Researcher: The target is Ribonuclease P protein component 1 from Candidatus Micrarchaeota, and the binder is an antibody Fv.

Target sequence: MLHELIGLYAKVIDCKDGSQIGIEGRVINETKNLLYLRHDSKTRKVVKKISKFRFSHDGDSFVVDGVEINFRPYERTEKALKFYKRRKLNK

Starting heavy-chain and light-chain variable domains, the first parent: VH: EVQLVESGAEVKKPGASVKVSCKASGYTFTDSFMHWVRQAPGQRLEWMGWIKPESGHPKYSQKFQDRVTITRDTSASTAYMELSSLRSEDTAIYYCARYYIKIISRGGGGPYTVYMYWGQGTLVTVSS VL: QSALTQPASVSGSPGQSITISCTGTSSDVFFLFDVSWFQQHPGKAPKLMLYDVSKRPSGVSSRFSGSKSGNTASLTISGLQAEDEADYYCSSDGSGNNYVFGGGTKLTVL

Nobody has measured binding here; structures and effects alike are computed by a prediction model. Residues are numbered sequentially along each chain. The first trial is heavy-chain H57Y, in CDR-H2. What happens?

Modeller: Predicted binding is improved, so Tyr57 enters the parent. His57 rests on the target's Gly18 and hydrogen-bonds to its backbone. Tyr57 gives up that hydrogen bond but covers both Gly18 and Ser19. The larger aromatic ring probably suits this small, open patch.

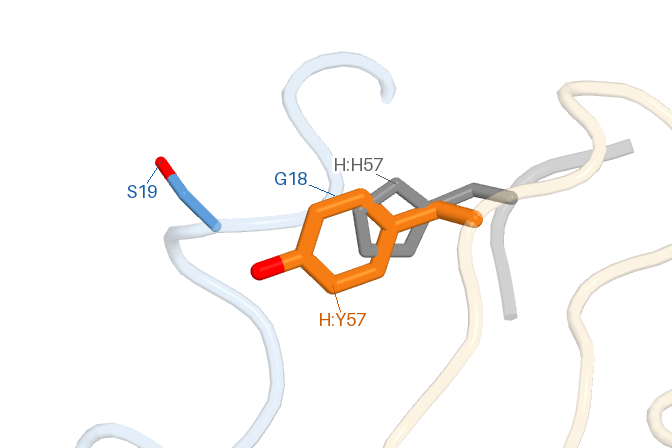
Close-up of heavy-chain H57Y beside the target's Gly18 and Ser19, with the old side chain in gray, the new one in orange and the target's residues in blue. These views use one predicted model apiece and draw its polar contacts as dashes; some don't hold up in repeat predictions, and the text doesn't count them.

Researcher: The next trial joins three swaps: heavy-chain Y57L + heavy-chain Y112R + light-chain D93T. They fall in CDR-H2, CDR-H3 and CDR-L3. How does the combination do?

Modeller: Predicted affinity is much lower, and the parent stays as it is. In the parent, heavy-chain Tyr57 covers Gly18 and Ser19, heavy-chain Tyr112 lies on the target's Phe62 and Val63 and hydrogen-bonds to Ser61, and light-chain Asp93 forms salt bridges with Lys11 and Arg54. The model cannot place the triple variant reliably, so there are no new contacts to read. Losing an acid that faces two basic residues may contribute, but the trial cannot say which swap does the harm.

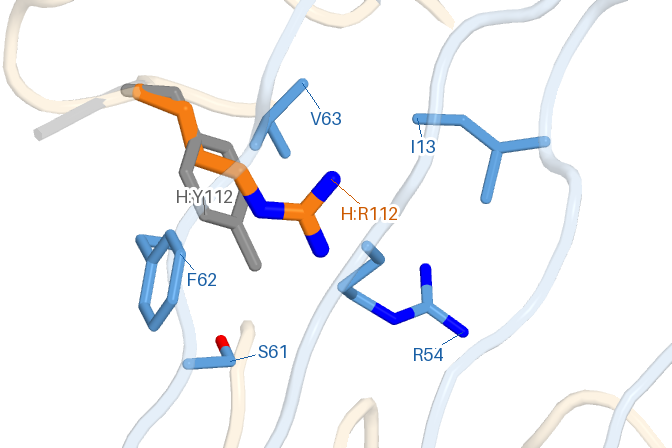
Close-up of heavy-chain Y112R, laid onto the earlier design's pose, near the target's Arg54, Ser61, Phe62 and Val63.

Researcher: Now heavy-chain F33L in CDR-H1 + heavy-chain S55D in CDR-H2. Does the pair help?

Modeller: The pair is predicted to bind more tightly, and both swaps join the parent. Phe33 packs against the target's Asp14 and Ile21, whereas Leu33 only grazes Ile21. Ser55 has no steady contact; Asp55 hydrogen-bonds to the backbone of Gly18, though it sits near the like-charged Asp17. The pose also shifts, bringing heavy-chain Lys52 against Gly18 and Ile21 and heavy-chain Glu54 against Lys16. The new hydrogen bond may help, but the two swaps are not separated.

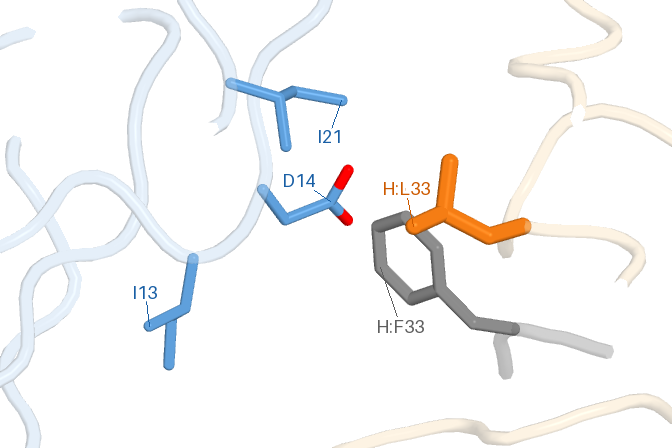
Close-up of heavy-chain F33L near the target's Ile13, Asp14 and Ile21.

Researcher: What about heavy-chain G107E in CDR-H3 + light-chain S95Y in CDR-L3?

Modeller: Predicted binding is unchanged, and neither swap is kept. Heavy-chain Gly107 has only a marginal contact with the target's Glu68, and Glu107 has equally marginal ones with Phe83 and Arg86. Light-chain Ser95 hydrogen-bonds to Glu24; Tyr95 instead lies against Glu24 and His39. Nearby, light-chain Asn97 gains a hydrogen bond to Lys11 but leaves Ile21, and the backbone of light-chain Asp93 lets go of Lys11. These gains and losses plausibly cancel.

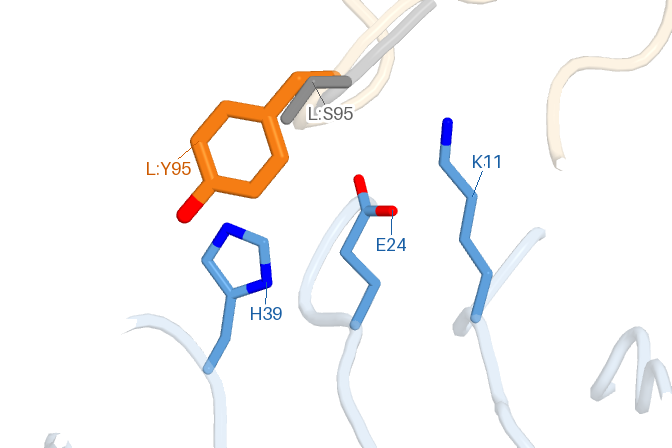
Close-up of light-chain S95Y near the target's Lys11, Glu24 and His39.

Researcher: Next, heavy-chain G109D in CDR-H3 + light-chain D34L in CDR-L1. Where does that leave the design?

Modeller: Predicted affinity decreases, so the parent is retained. Heavy-chain Gly109 lightly touches the target's Val63 and Val64, while Asp109 packs on Phe62. Light-chain Asp34 sits close to Arg54; Leu34 makes fuller contact with that residue but brings no charge to pair with it. That missing charge is a possible reason, although the swaps came together. Glu54 in the heavy-chain also loses its contact with Lys16.

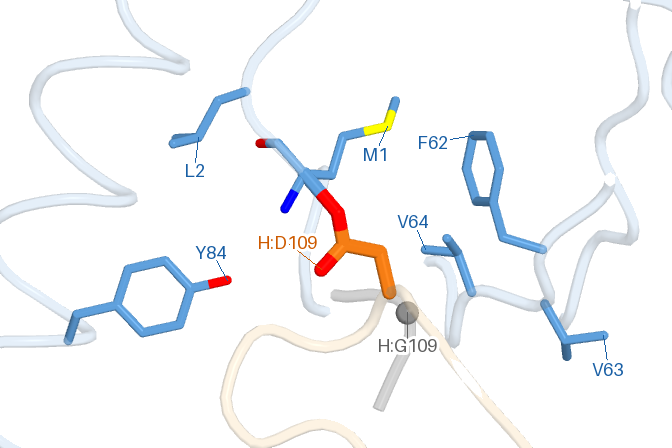
Close-up of heavy-chain G109D near the target's Phe62, Val63 and Val64.

Researcher: The same CDR-H3 position gets a basic residue next: heavy-chain G109R + light-chain N97Y, the latter in CDR-L3. What is the effect?

Modeller: Predicted binding is improved, and the parent takes on both swaps. Arg109 packs on the target's Phe62, where glycine had only slight contact with Val63 and Val64. Light-chain Asn97 packs on Lys11 and Ile21; Tyr97 keeps both and adds Ile13, probably because its side chain is larger. How much each swap contributes is unknown.

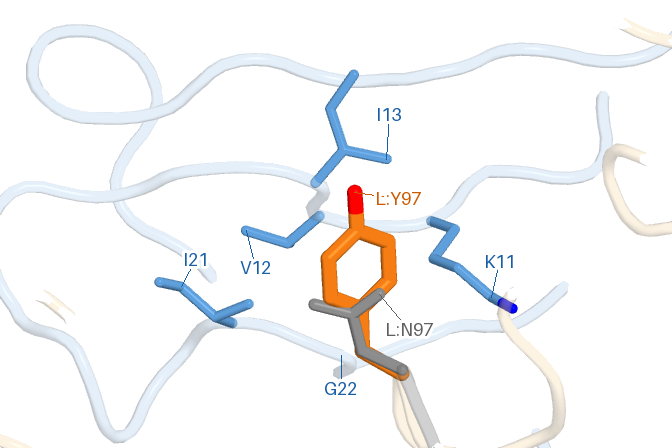
Close-up of light-chain N97Y near the target's Lys11, Ile13 and Ile21.

Researcher: Heavy-chain D55Y in CDR-H2 + heavy-chain G110Y in CDR-H3 is the next trial. Any change?

Modeller: No real change in predicted affinity, and the parent stands. Asp55 hydrogen-bonds to the backbone of the target's Gly18 while sitting near Asp17. Tyr55 drops that bond, removes the like charge and packs on Lys16 and Asp17. Tyr110 gains contact with Glu68, but heavy-chain Arg109 comes away from Phe62. New surface contact may be paying for what is lost.

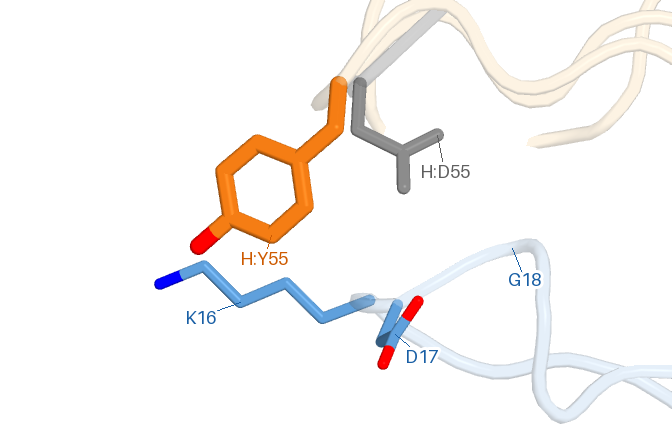
Close-up of heavy-chain D55Y near the target's Lys16, Asp17 and Gly18.

Researcher: Then three at once: heavy-chain E54P + heavy-chain Y57F, both in CDR-H2, + light-chain G94Y in CDR-L3. How do they fare?

Modeller: The variant is predicted to bind far more weakly, so none is adopted. In the parent, Glu54 packs on the target's Lys16, Tyr57 on Gly18 and Ser19, and light-chain Gly94 uses its backbone to hydrogen-bond to Lys11. No trustworthy arrangement of the variant emerges. Proline takes a negative charge away from Lys16, which may matter, but the collapse cannot be assigned to any one swap.

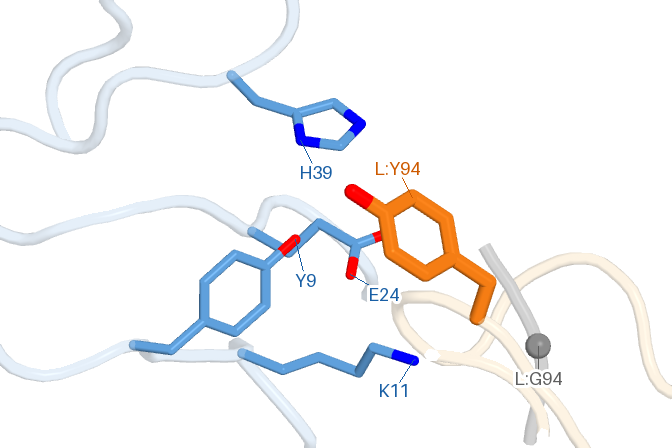
Close-up of light-chain G94Y, laid onto the earlier design's pose, near the target's Tyr9, Lys11, Glu24 and His39.

Researcher: Consider heavy-chain D31G in CDR-H1 + heavy-chain K52N in CDR-H2. What does the model say?

Modeller: Predicted binding is reduced, and the parent is left alone. Asp31 and its glycine replacement both make only faint contact with the target's Asp14. Lys52 forms a salt bridge with Asp14 and packs on Gly18 and Ile21. Asn52 keeps the packing and hydrogen-bonds to the backbone of Cys15, but it is uncharged and the salt bridge disappears. That loss is a likely contributor, with the caveat that two residues changed.

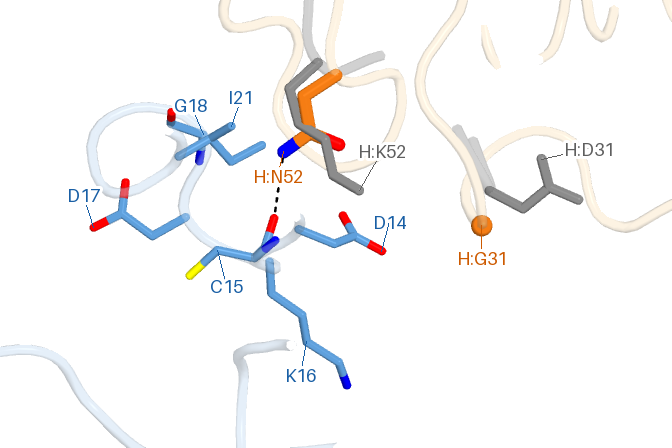
Close-up of heavy-chain K52N and D31G near the target's Asp14, Cys15, Gly18 and Ile21.

Researcher: And heavy-chain K52G + heavy-chain E54G, which strips two CDR-H2 side chains together?

Modeller: Predicted affinity falls a long way, and the parent keeps both residues. Gly52 has no lasting contact in place of the salt bridge to the target's Asp14 and the packing on Gly18 and Ile21. Gly54 only skims Lys16, where Glu54 packs. Other residues pick up contacts, including a backbone hydrogen bond between heavy-chain Asp55 and Lys16, yet they do not compensate. Removing two charged side chains that face opposite charges probably explains much of the drop, without showing which matters more.

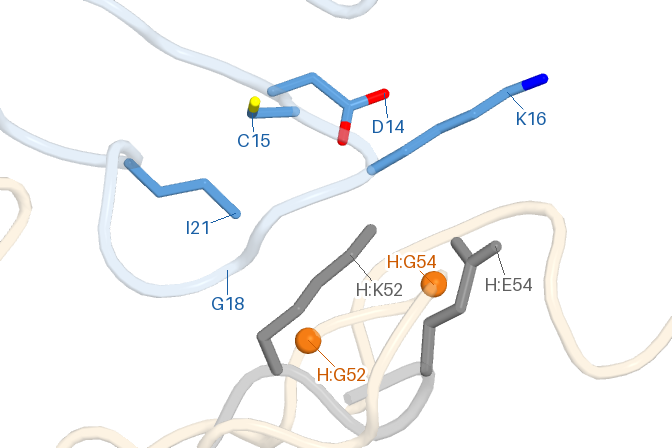
Close-up of heavy-chain K52G and E54G near the target's Asp14, Lys16, Gly18 and Ile21.

Researcher: Here is a single swap, heavy-chain Y57T in CDR-H2. What does it show?

Modeller: It is predicted to bind more weakly, so Tyr57 remains in the parent. Thr57 still packs on the target's Gly18 but no longer reaches Ser19. Because nothing else changed, the loss belongs to this position, and the smaller, non-aromatic side chain is the likely reason.

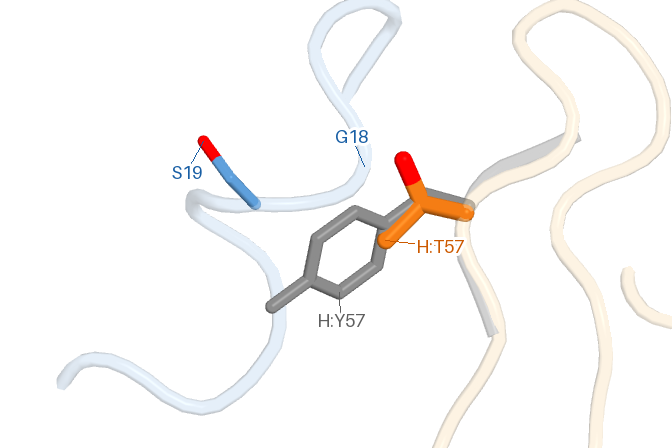
Close-up of heavy-chain Y57T near the target's Gly18 and Ser19.

Researcher: Another single swap: light-chain D34R in CDR-L1?

Modeller: Predicted binding is strongly reduced, and the parent holds on to Asp34. That residue packs on the target's Arg54. With Arg34 the model no longer settles on a dependable complex, so the new contacts are unknown. Putting a positive charge beside Arg54 is a probable cause, and here the effect does come from one swap.

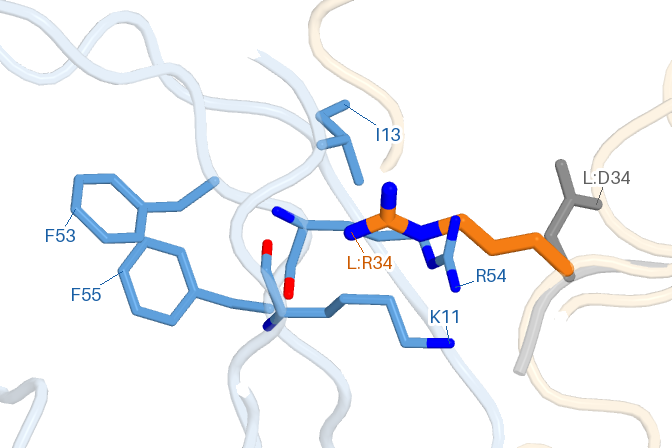
Close-up of light-chain D34R, laid onto the earlier design's pose, near the target's Lys11, Arg54 and Phe55.

Researcher: Back to CDR-H2 with heavy-chain D55S + heavy-chain Y57H. How does this trial come out?

Modeller: Predicted affinity is lower, and the parent does not change. Ser55 retains the hydrogen bond to the backbone of the target's Gly18 and removes the like charge near Asp17. His57 still packs on Gly18 and Ser19. The listed contacts therefore do not account for the loss; histidine's smaller ring may be part of it.

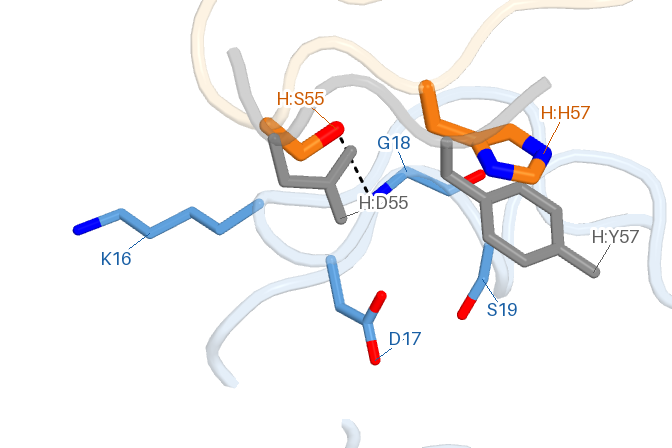
Close-up of heavy-chain D55S and Y57H near the target's Asp17, Gly18 and Ser19.

Researcher: In CDR-H3, heavy-chain R106N + heavy-chain Y112W. Does either matter?

Modeller: Together they leave predicted binding unchanged, and the parent keeps its own residues. Arg106 barely meets the target's Glu68, and Asn106 has no steady contact. Tyr112 and Trp112 both pack on Val63, so one large aromatic side chain seems able to stand in for the other.

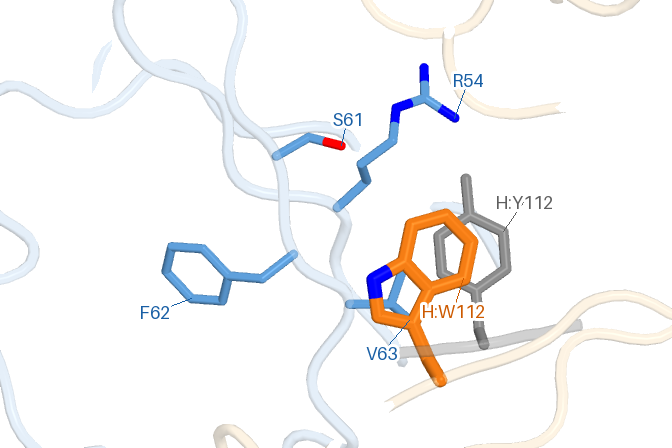
Close-up of heavy-chain Y112W near the target's Arg54, Ser61, Phe62 and Val63.

Researcher: Heavy-chain G107H + heavy-chain R109S also sits in CDR-H3. What is its effect?

Modeller: Predicted affinity is about level with the parent, which carries on as before. His107 makes slight contact with the target's Glu68 and Phe83, where Gly107 brushes Glu68 alone. Arg109 packs on Phe62; Ser109 moves to Val64. A backbone hydrogen bond between heavy-chain Gly108 and Asp65 appears, which may help offset the lost contact.

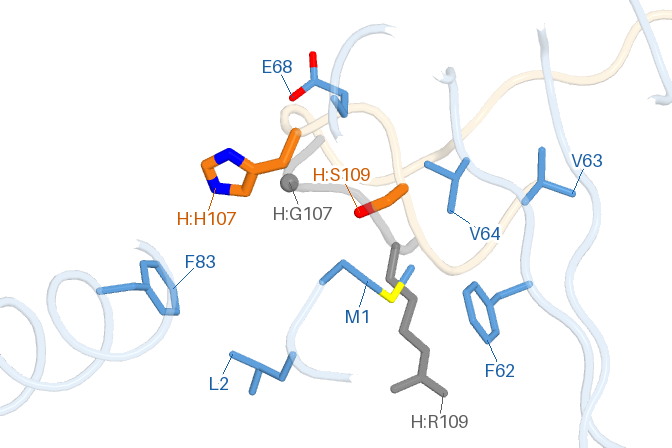
Close-up of heavy-chain R109S and G107H near the target's Phe62, Val64, Glu68 and Phe83.

Researcher: Next come heavy-chain G108L + heavy-chain T113I in CDR-H3, + light-chain Y97G in CDR-L3. What is the verdict?

Modeller: Predicted affinity increases, and all three enter the parent. Gly108 scarcely touches the target's Val64, while Leu108 packs on both Phe62 and Val64, a plausible match of apolar surfaces. Position 113 has no steady contact before or after. Light-chain Tyr97 packs on Lys11, Ile13 and Ile21; Gly97 retains only a faint touch on Gly22. Light-chain Val29 and Phe30 gain contact with Tyr9 and Ala10, even as light-chain Asp93 loses its salt bridge with Arg54. The gain belongs to the set, not to Leu108 alone.

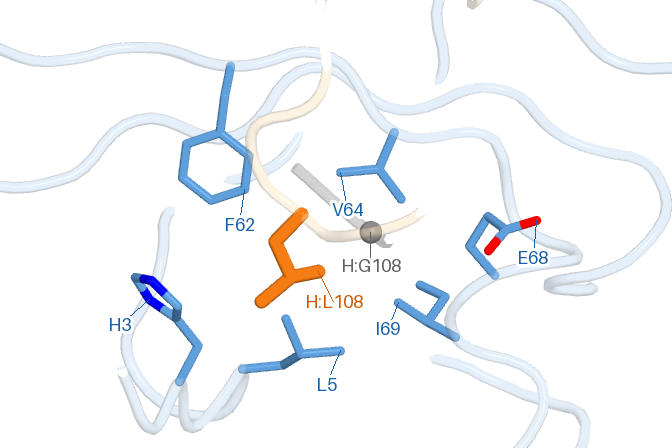
Close-up of heavy-chain G108L near the target's Phe62, Val64 and Glu68.

Researcher: On that parent, heavy-chain K52R in CDR-H2 + heavy-chain Y100F in CDR-H3. Is one basic residue as good as another?

Modeller: Not in this combination: predicted binding is greatly reduced, and the parent keeps Lys52 and Tyr100. Arg52 preserves the salt bridge with the target's Asp14 and the packing on Gly18, and adds a hydrogen bond to the backbone of Cys15, but it leaves Ile21. Tyr100 only grazes the target's Lys52, and Phe100 has no steady contact. These changes do not explain so large a drop.

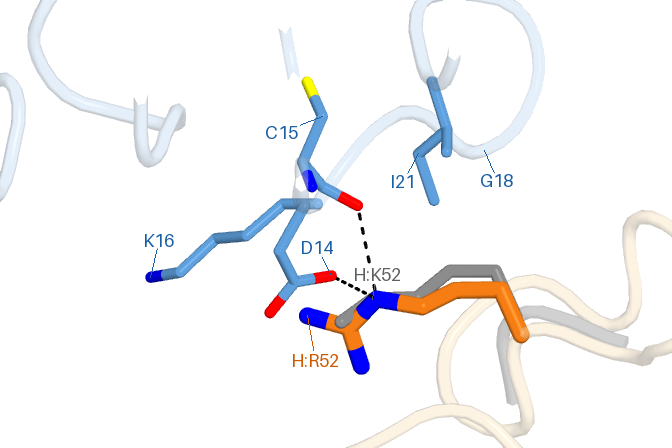
Close-up of heavy-chain K52R near the target's Asp14, Cys15, Gly18 and Ile21.

Researcher: The last trial is light-chain D34F in CDR-L1. Does an aromatic residue work there?

Modeller: It is predicted to bind more weakly, so the parent stands. Asp34 lies near the target's Arg54 with little contact. Phe34 packs on Tyr9, Lys11, Arg54, Phe55 and Ser56, but the pose shifts, and heavy-chain Glu54 and Asp55 lose their packing on Lys16 and Asp17. Losing the negative charge near Arg54 may also count.

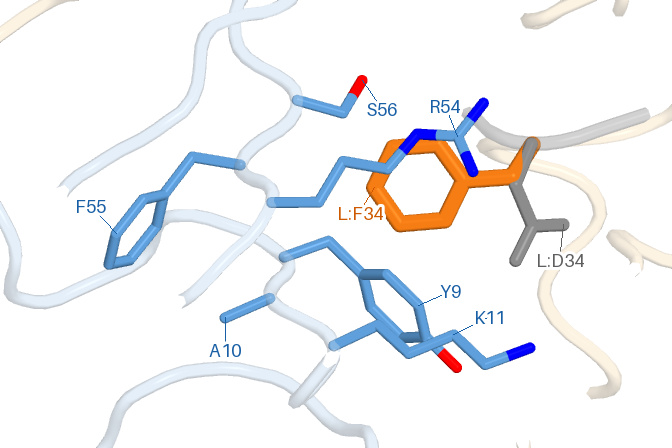
Close-up of light-chain D34F, with the old binder laid onto the new pose, near the target's Tyr9, Lys11, Arg54 and Phe55.

Researcher: Which design finishes best, then?

Modeller: The parent from the G108L + T113I + Y97G trial. Its predicted affinity is far higher than that of the starting design, and its modelled interface is confident.

Final heavy-chain and light-chain variable domains: VH: EVQLVESGAEVKKPGASVKVSCKASGYTFTDSLMHWVRQAPGQRLEWMGWIKPEDGYPKYSQKFQDRVTITRDTSASTAYMELSSLRSEDTAIYYCARYYIKIISRGLRGPYIVYMYWGQGTLVTVSS VL: QSALTQPASVSGSPGQSITISCTGTSSDVFFLFDVSWFQQHPGKAPKLMLYDVSKRPSGVSSRFSGSKSGNTASLTISGLQAEDEADYYCSSDGSGGNYVFGGGTKLTVL

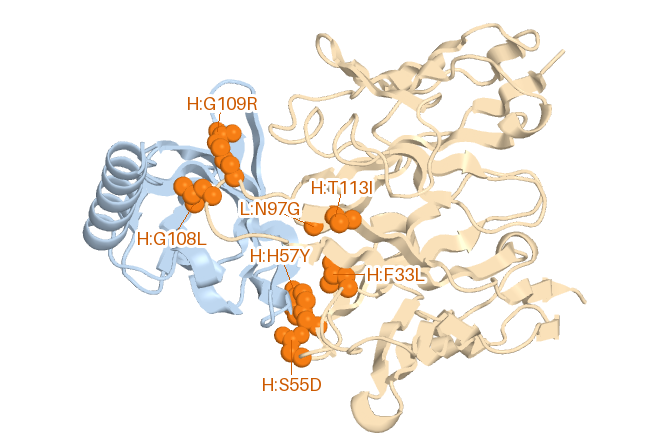
The whole final complex, with the target in pale blue, the binder in pale orange and the side chains that differ from the start as orange spheres.

Researcher: What does this target want from a binder?

Modeller: The predictions favor a large aromatic residue at heavy-chain 57, over the target's Gly18 and Ser19. Tyrosine does best, and threonine alone costs affinity. Beside it, they favor lysine at heavy-chain 52, facing Asp14 and Ile21. Asparagine, glycine and arginine all accompany losses, though always with a second swap. An acid at heavy-chain 54 suits Lys16, again without a test in isolation.

Near Arg54, keep light-chain Asp34. Arginine and phenylalanine each reduce predicted binding on their own, so avoid positive charge there, and do not assume that more contact means tighter binding.

Around Phe62, Val63 and Val64, the predictions favor apolar or aromatic cover: leucine at heavy-chain 108, and tyrosine or tryptophan at 112. Arginine at 109 fits the final design, but serine does about as well alongside G107H. Light-chain 97 looks permissive, since tyrosine and glycine each arrive in improved combinations. Heavy-chain 55 is less settled: aspartate and tyrosine both appear workable, while serine has been tried only with a weaker residue at 57.